What an antibody needs to fit a DUF1795 protein

A tryptophan on a loop is the landmark of this site on the DUF1795 domain-containing protein from Rhodobacterales. The starting binder, an antibody Fv, surrounds it with side chains from its heavy and light chains, and also reaches along the charged helix next door. All structures and binding effects here are computed estimates that experiments would have to confirm.

Target sequence: MFVFNEGTLDLPDSWKDQTINVISSTAAMEPGLTVSITRDTLPWGMGFSEYVEDQIKQIEDALDEFKLMGRKPATLSRAAAYEIECSWKAKQGPIHQIITTIQLADNRAMVITASVPGAMTPSQQTEVRRIVSTLNLQPRRS

Starting design: VH: QITLKESGPTLVKPTQTLTLTCTVSGFLVSKYKVNWIRQPPGKALEWLGVIFAHDGKLYNAAFMSRLTITKDNSKNQVVLTMNNMDPVDTATYYCARFKYKKGEEPEIYWGQGTLVTVSS VL: DIQMTQSPSSLSASVGDRVTITCKASQDIIRWLAWYQQKPGKAPKLLIYDTSKRLTGVPDRFSGSGYGTDFTFTISSLQPEDIATYFCQQGSGDVKTFGQGTKLEIK

Predicted complex (target, then binder):
Amino acid sequence: MFVFNEGTLDLPDSWKDQTINVISSTAAMEPGLTVSITRDTLPWGMGFSEYVEDQIKQIEDALDEFKLMGRKPATLSRAAAYEIECSWKAKQGPIHQIITTIQLADNRAMVITASVPGAMTPSQQTEVRRIVSTLNLQPRRS
Amino acid sequence: QITLKESGPTLVKPTQTLTLTCTVSGFLVSKYKVNWIRQPPGKALEWLGVIFAHDGKLYNAAFMSRLTITKDNSKNQVVLTMNNMDPVDTATYYCARFKYKKGEEPEIYWGQGTLVTVSS
Amino acid sequence: DIQMTQSPSSLSASVGDRVTITCKASQDIIRWLAWYQQKPGKAPKLLIYDTSKRLTGVPDRFSGSGYGTDFTFTISSLQPEDIATYFCQQGSGDVKTFGQGTKLEIK
């Protein structure tokens, strides 16, 4: 059974939930600020710190002109988390991101990616980190 | 063919620093992580730490104060340095690649190990 | 860290015997457990991962089961080449931890 905001669908077990949440700011001082939420499952045998390092490597290998600008551990809603700040070059121009990976139960991860075309201002960086800090993890509904 | 081979001294005196080198072929240490594990005689394996492709490191907290893992990408080598050796550190030391894949069996490659004896 | 307690520490059995080794985790690891075989002077060899999944080339006589904190490794009919030490390993945390091993000998 697949559960989403409006209800449920009866899906075969062979179907994989690939839900992505995308949220965009409409505020005039935050033009182009977008937040996405994605989910993943850790491979057997891989701890959360290992997973984060592998994700950074995959991003660096995949993205043009990738620059890691900062990284730090965090705790969000009592869960282990890890923040990176980076830039890279998309087809439409530079992108600046703050990417927060959160450890979930049952060897799952959640990734919150905040993105701005060009460079993120200090005000935007502050607002992104404030928004992420409000994360409140709740039990899964069945 | 993937191989890992540990080299270094087999005898170390108490308080000395151990340096072991893992020479790798079949993959680049600049692209894949390498682990160090040891096994005291007749005892359990102990994971010591890992060095990641981009020089990030994770250490077992029990050894963290005296353990350093570094690498030399040009020689395709990973180096273990352990300070202040004690007779309880007598063990066979292994370097290893643990490759985990979603939905597939893991690929695990061990070196043959080197016994390091810590004795006066 | 997650501690792995393995029993028995040694075991003596005859060819053809069923052999059972147990491993207990200090906290719930769901099914994230592996079993290794180590012959004298050799590095460990992975036999079973994810509790019960045999690696390619591992004979059918080797099996694993369990969930949560209690895990079992079984050799259904012991063969002479199975003389080794067997370890469990948990795979759910960053720090890898191993059982202390079970030394298996032929009578």

Binder residues carry H: for the heavy chain or L: for the light chain, while target residues, such as that tryptophan, W44, have no prefix. Numbering runs sequentially along each chain and follows no antibody scheme. Each candidate is made from, and compared with, the best design so far, called the incumbent.

1. Problem: H:F52 in CDR-H2 rests against E50 and E53, while H:P106 in CDR-H3 and L:D50 in CDR-L2 flank W44. What do H:F52Q, H:P106I and L:D50T do together? Solution: They are predicted to impair binding severely. The calculation cannot place this candidate reliably, so its contacts are unknown. Disturbing the helix and tryptophan contacts at once may be too much, but no single mutation can be blamed.

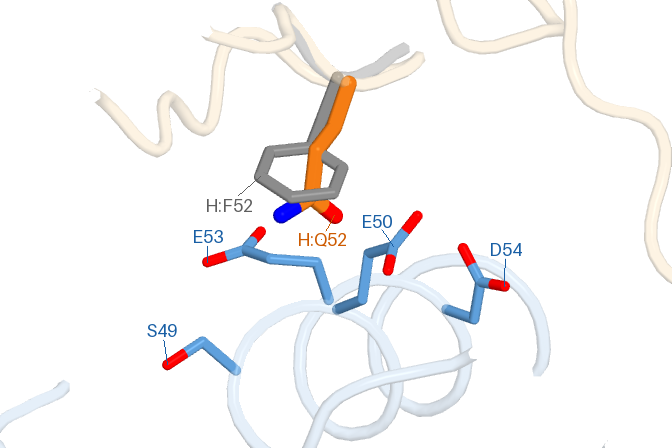
H:F52Q overlaid on the earlier design's pose, with the old side chain gray, the new one orange and target residues S49, E50, E53 and D54 blue. In every panel, a dashed line is a polar contact in that particular model; the description keeps to bonds found in a majority of the models.

2. Problem: L:D94 in CDR-L3 sits against G47 and S49, hydrogen bonding to the backbone of F48 and S49 and to the S49 side chain. How does L:D94S fare? Solution: It is disfavored by the calculation. Serine only grazes G47 through E50, and elsewhere H:K33 loses its packing with E50 and H:H54 its bond to E60. Aspartate probably caps the exposed backbone NH groups at the start of the helix, a job less suited to a short, neutral side chain.

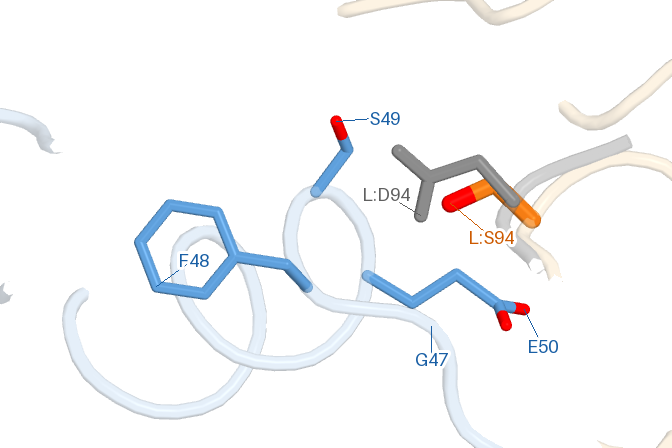
L:D94S beside target residues G47, F48, S49 and E50.

3. Problem: H:H54 in CDR-H2 touches K57 and hydrogen bonds to E60, while H:K102 in CDR-H3 forms a salt bridge with D40 and leans on P43. What follows from H:H54S with H:K102P? Solution: The predicted effect is negative. The serine finds a hydrogen bond to E53, and the proline still meets P43 but cannot pair with D40. The missing salt bridge is a plausible cause, though the mutations are not tested separately.

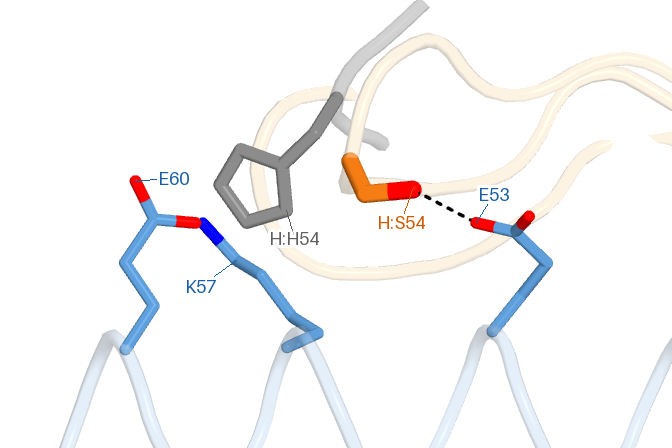
H:H54S with target residues E53, K57 and E60.

4. Problem: H:G56 in CDR-H2 has no lasting contact with the target. What happens with H:G56N? Solution: This mutation is predicted to improve binding, and the candidate becomes the incumbent. Asparagine lies against E53 and hydrogen bonds to it. The likely benefit is that an amide donor now reaches a carboxylate on the helix, where glycine had no side chain to offer.

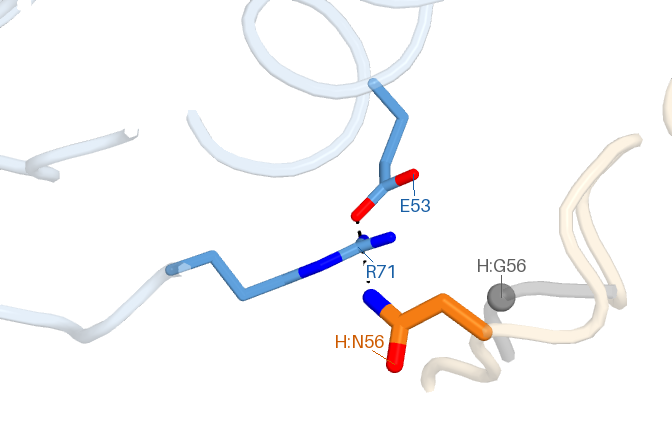
H:G56N near target residues E53 and R71.

5. Problem: L:L33 in CDR-L1 only brushes W44. Does L:L33V matter? Solution: Predicted binding is essentially unchanged, and the incumbent stays. Valine is just as marginal to W44, which suggests that this side chain contributes little to the interface. H:A53 loses its contact with K57, at no evident net cost.

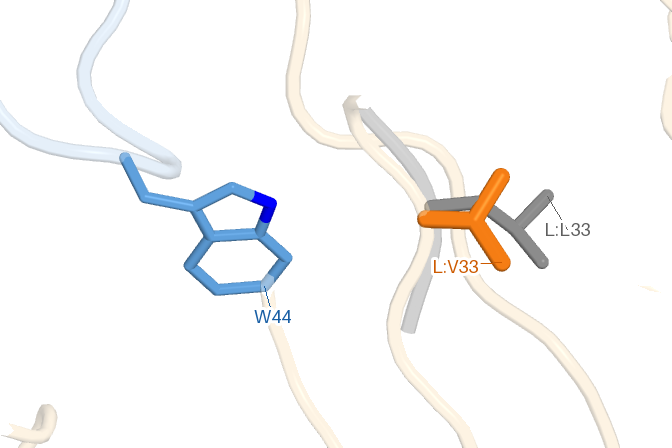
L:L33V next to the target's W44.

6. Problem: H:F52 covers E50 and E53, H:L58 in CDR-H2 skims S49, and H:Y100 in CDR-H3 lies across W44, G45 and M46. What is the effect of H:F52G, H:L58H and H:Y100E? Solution: The candidate is far less likely to bind, by the model. No trustworthy arrangement of the complex emerges, so any explanation is tentative. Two aromatic rings disappear, and a negative charge arrives near an already acidic helix.

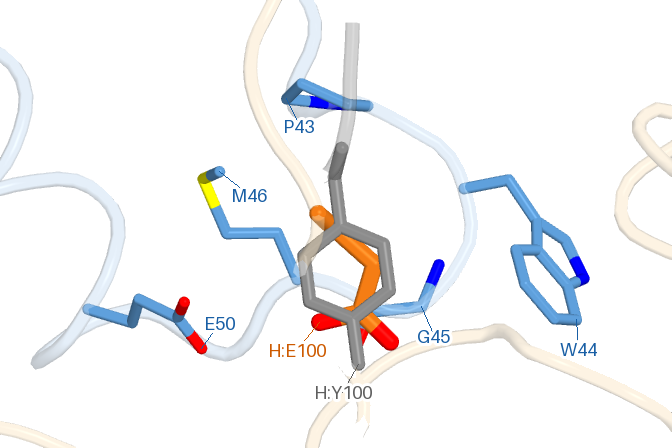
H:Y100E with target residues P43, W44, G45, M46 and E50.

7. Problem: H:Y100 spans W44 through M46, L:D50 borders W44, and L:G91 in CDR-L3 lightly meets G45 and M46. How do H:Y100R, L:D50Y and L:G91K perform? Solution: The calculation strongly disfavors them. Arginine bonds to the G45 backbone and forms a salt bridge with E50, tyrosine contacts W44, and lysine reaches W44 and G45. However, the packing of H:Y100 with W44 and M46 is gone, as is the bond from L:K96 to the G45 backbone. The new contacts may simply crowd a loop that was already well fitted.

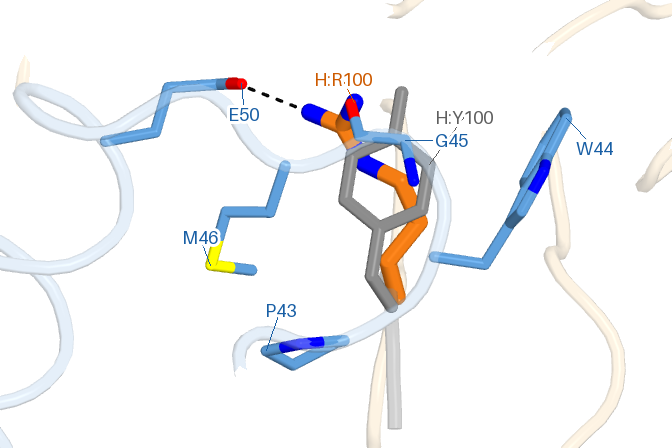
H:Y100R alongside target residues P43 through M46 and E50.

8. Problem: The methyl group of L:A34 in CDR-L1 sits against W44. What does L:A34Y do? Solution: The predicted effect is strongly negative. Tyrosine contacts G45 and no longer W44. Alanine probably leaves just enough room for the target's indole ring, and a large side chain here spoils the shape of that pocket.

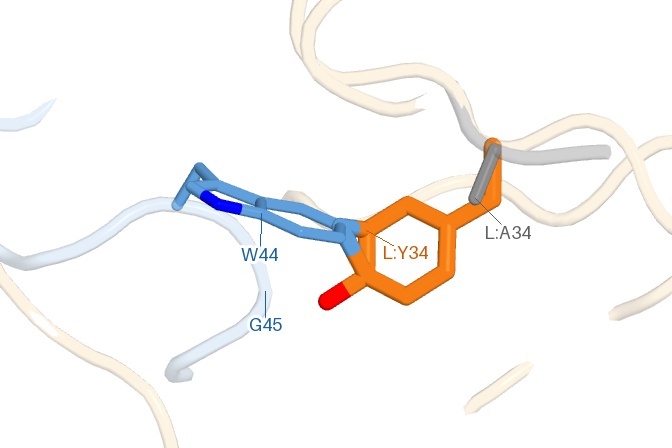
L:A34Y with target residues W44 and G45.

9. Problem: H:V29 in CDR-H1 makes no consistent target contact, while H:K102 in this incumbent pairs with D40 and touches T41. What comes of H:V29L with H:K102P? Solution: The pair is predicted to impair binding. Leucine stays off the interface, proline rests on P43, and L:G91 gains a backbone bond to M46. As in candidate 3, the D40 salt bridge is lost, which strengthens the suspicion that it matters without proving it.

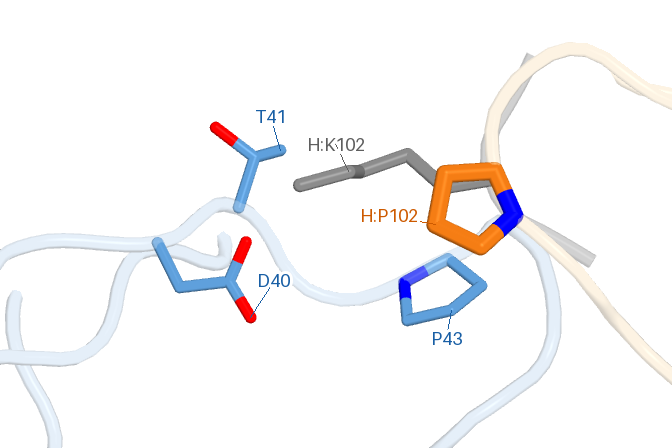
H:K102P near target residues D40, T41 and P43.

10. Problem: H:H54 now lies against I56, and L:W32 in CDR-L1 contacts W44 and N107. How does the design respond to H:H54S with L:W32R? Solution: This candidate is favored by the calculation and becomes the incumbent. Serine hydrogen bonds to E53. Arginine keeps the W44 and N107 contacts and adds bonds to the backbone of L42 and P43, while L:S92 gains backbone and side-chain bonds to N107. Arginine plausibly suits this loop because its long stem can pack while its tip donates to backbone carbonyls. H:H54S also appeared in the disfavored candidate 3, so its share of the gain is uncertain.

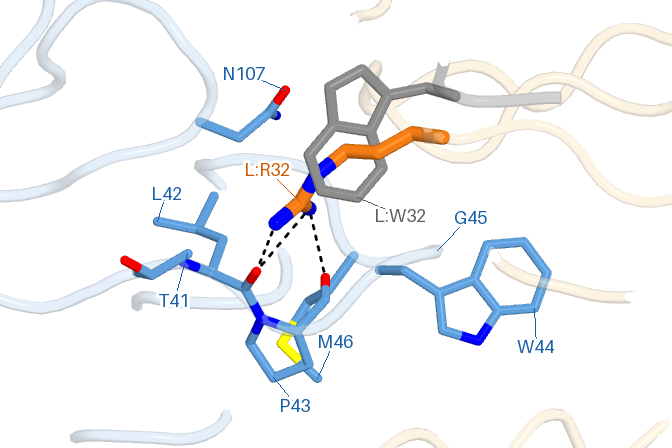
L:W32R beside the target's T41 through M46 and N107.

11. Problem: H:F52 meets E50 and E53, and L:R32 bonds to the L42 and P43 backbone while touching W44 and N107. What about H:F52Y with L:R32I? Solution: Binding is predicted to be greatly impaired. Both replacements keep their packing partners, but isoleucine cannot bond to the loop backbone. The bonds from L:G91 to G45 and from L:S92 to N107 also vanish. Losing this polar network is a likely cause, although the added tyrosine hydroxyl could contribute.

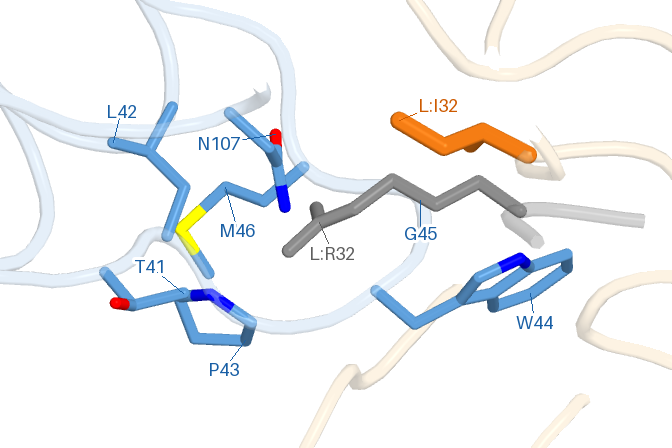
L:R32I with the target's T41 through M46 and N107.

12. Problem: The framework residue L:Y49 lines the space around W44. What changes with L:Y49F? Solution: The predicted effect is about neutral, so the incumbent keeps its tyrosine. Phenylalanine also contacts W44, suggesting that the ring does the work and the hydroxyl is dispensable.

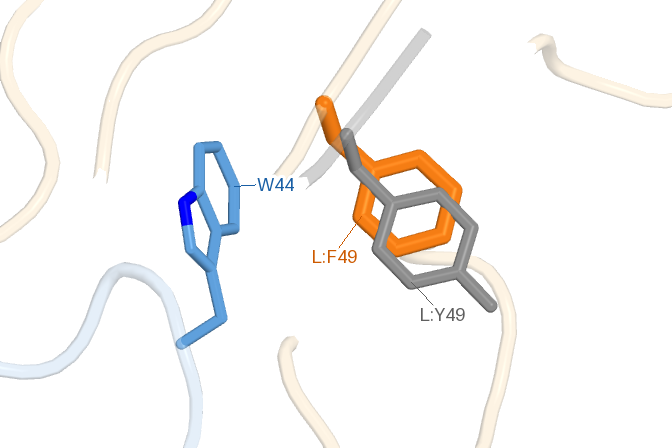
L:Y49F beside the target's W44.

13. Problem: H:N56 bonds to E53, H:K102 pairs with D40 and touches P43, and L:R32 holds the L42 and P43 backbone. Where do H:N56K, H:K102Y and L:R32F lead? Solution: By the model, this candidate is much less likely to bind. Lysine merely rests on E53, and tyrosine contacts D40 and P43 with a hydrogen bond in place of the salt bridge. Phenylalanine meets W44 and N107 without bonding to the loop, and L:S92 loses its bonds to N107. A close approach of like charges between L:D94 and E50 is relieved, but the lost polar interactions probably outweigh that.

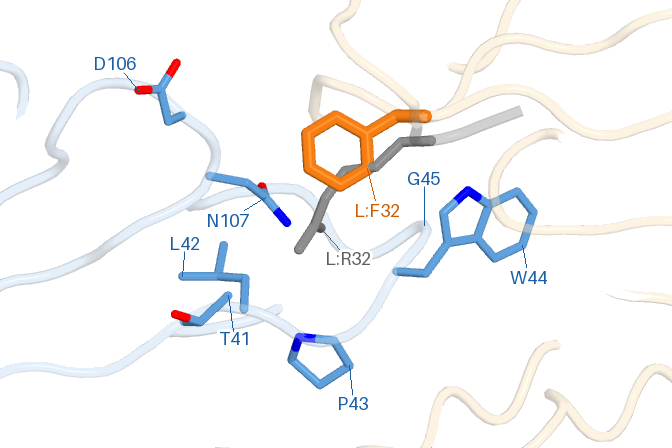
L:R32F among target residues T41 through G45, D106 and N107.

14. Problem: L:D94 hydrogen bonds to F48 and S49 at the start of the helix, close to the similarly charged E50. How does L:D94Y compare? Solution: It is heavily disfavored by the calculation. Tyrosine makes only glancing contact with S49, and L:S92 loses its backbone bond to N107, although L:R32 gains bonds to N107 and the M46 backbone. Together with L:D94S, this suggests that the aspartate's hydrogen bonds are worth more than any repulsion from E50 costs.

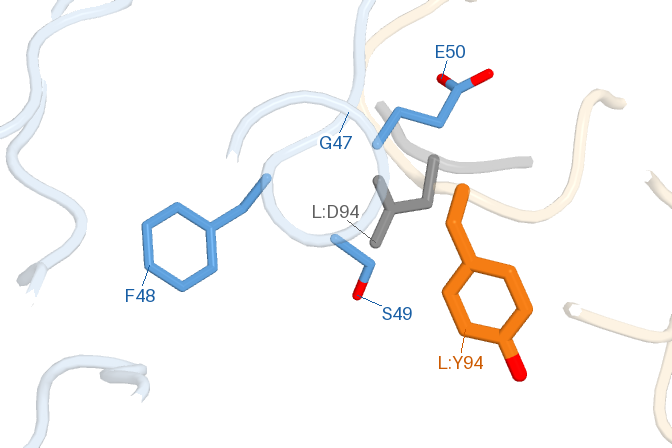
L:D94Y with target residues G47, F48, S49 and E50.

15. Problem: H:K31 in CDR-H1 scarcely reaches K57, while in CDR-L3, L:S92 bonds to N107 and L:G93 grazes G47. What results from H:K31Q, L:S92A and L:G93S? Solution: The predicted effect is positive, making this the new incumbent. Glutamine settles against K57, perhaps because it no longer brings a positive charge toward that lysine. Alanine keeps the backbone bond to N107 while giving up the side-chain one, and the new serine only skims G47 and E50. The gain cannot be assigned to any one mutation.

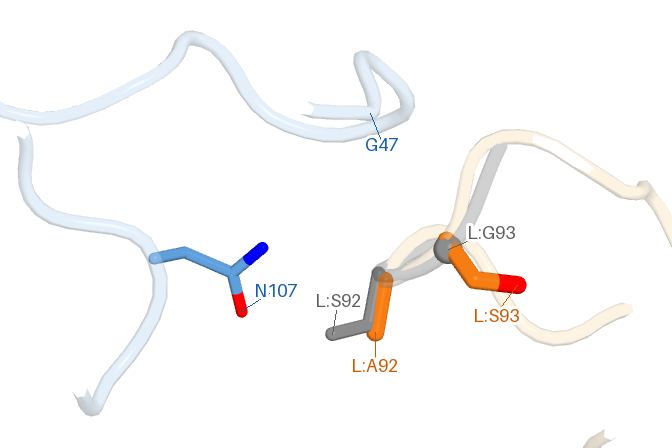
L:S92A and L:G93S near target residues G47 and N107.

Candidate 15 is the best design overall, carrying H:K31Q, H:H54S, H:G56N, L:W32R, L:S92A and L:G93S. The calculation favors it over the start by a wide margin and predicts its interface with confidence.

Final design: VH: QITLKESGPTLVKPTQTLTLTCTVSGFLVSQYKVNWIRQPPGKALEWLGVIFASDNKLYNAAFMSRLTITKDNSKNQVVLTMNNMDPVDTATYYCARFKYKKGEEPEIYWGQGTLVTVSS VL: DIQMTQSPSSLSASVGDRVTITCKASQDIIRRLAWYQQKPGKAPKLLIYDTSKRLTGVPDRFSGSGYGTDFTFTISSLQPEDIATYFCQQGASDVKTFGQGTKLEIK

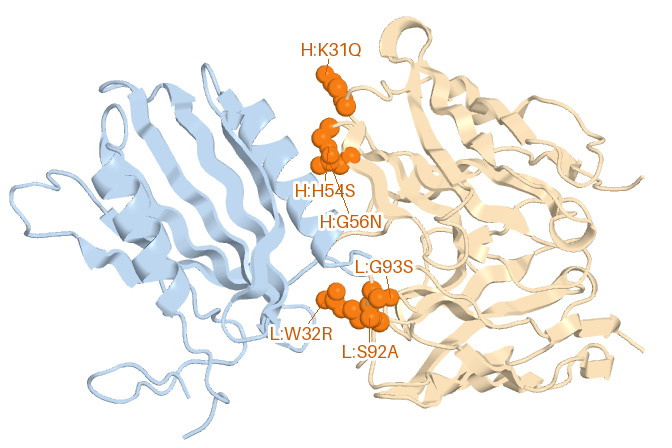
The whole final complex, with the target pale blue, the binder pale orange and side chains that differ from the start as orange spheres.

The predictions favor a binder that encloses W44 while leaving it room. H:Y100, H:P106, L:R32, L:A34, L:Y49 and L:D50 form that pocket. Single mutations suggest keeping L:A34 small and show that L:Y49 can be tyrosine or phenylalanine. The case for keeping H:Y100, H:P106 and L:D50 rests on combined mutations, as does the case for the H:F52 ring over E50 and E53.

Around the pocket, the predictions favor well-placed polar groups. These are arginine at L:32 for the loop backbone, aspartate at L:94 for the start of the helix, lysine at H:102 for D40, and small neutral donors for E53, most clearly asparagine at H:56, joined by serine at H:54. The best design also pairs L:K96 with E50 and sets a neutral glutamine at H:31 beside K57. The changes to avoid, by the model, are crowding the tryptophan, stripping the aromatic rings from the interface, and trading hydrogen bonds to the target's backbone for packing alone.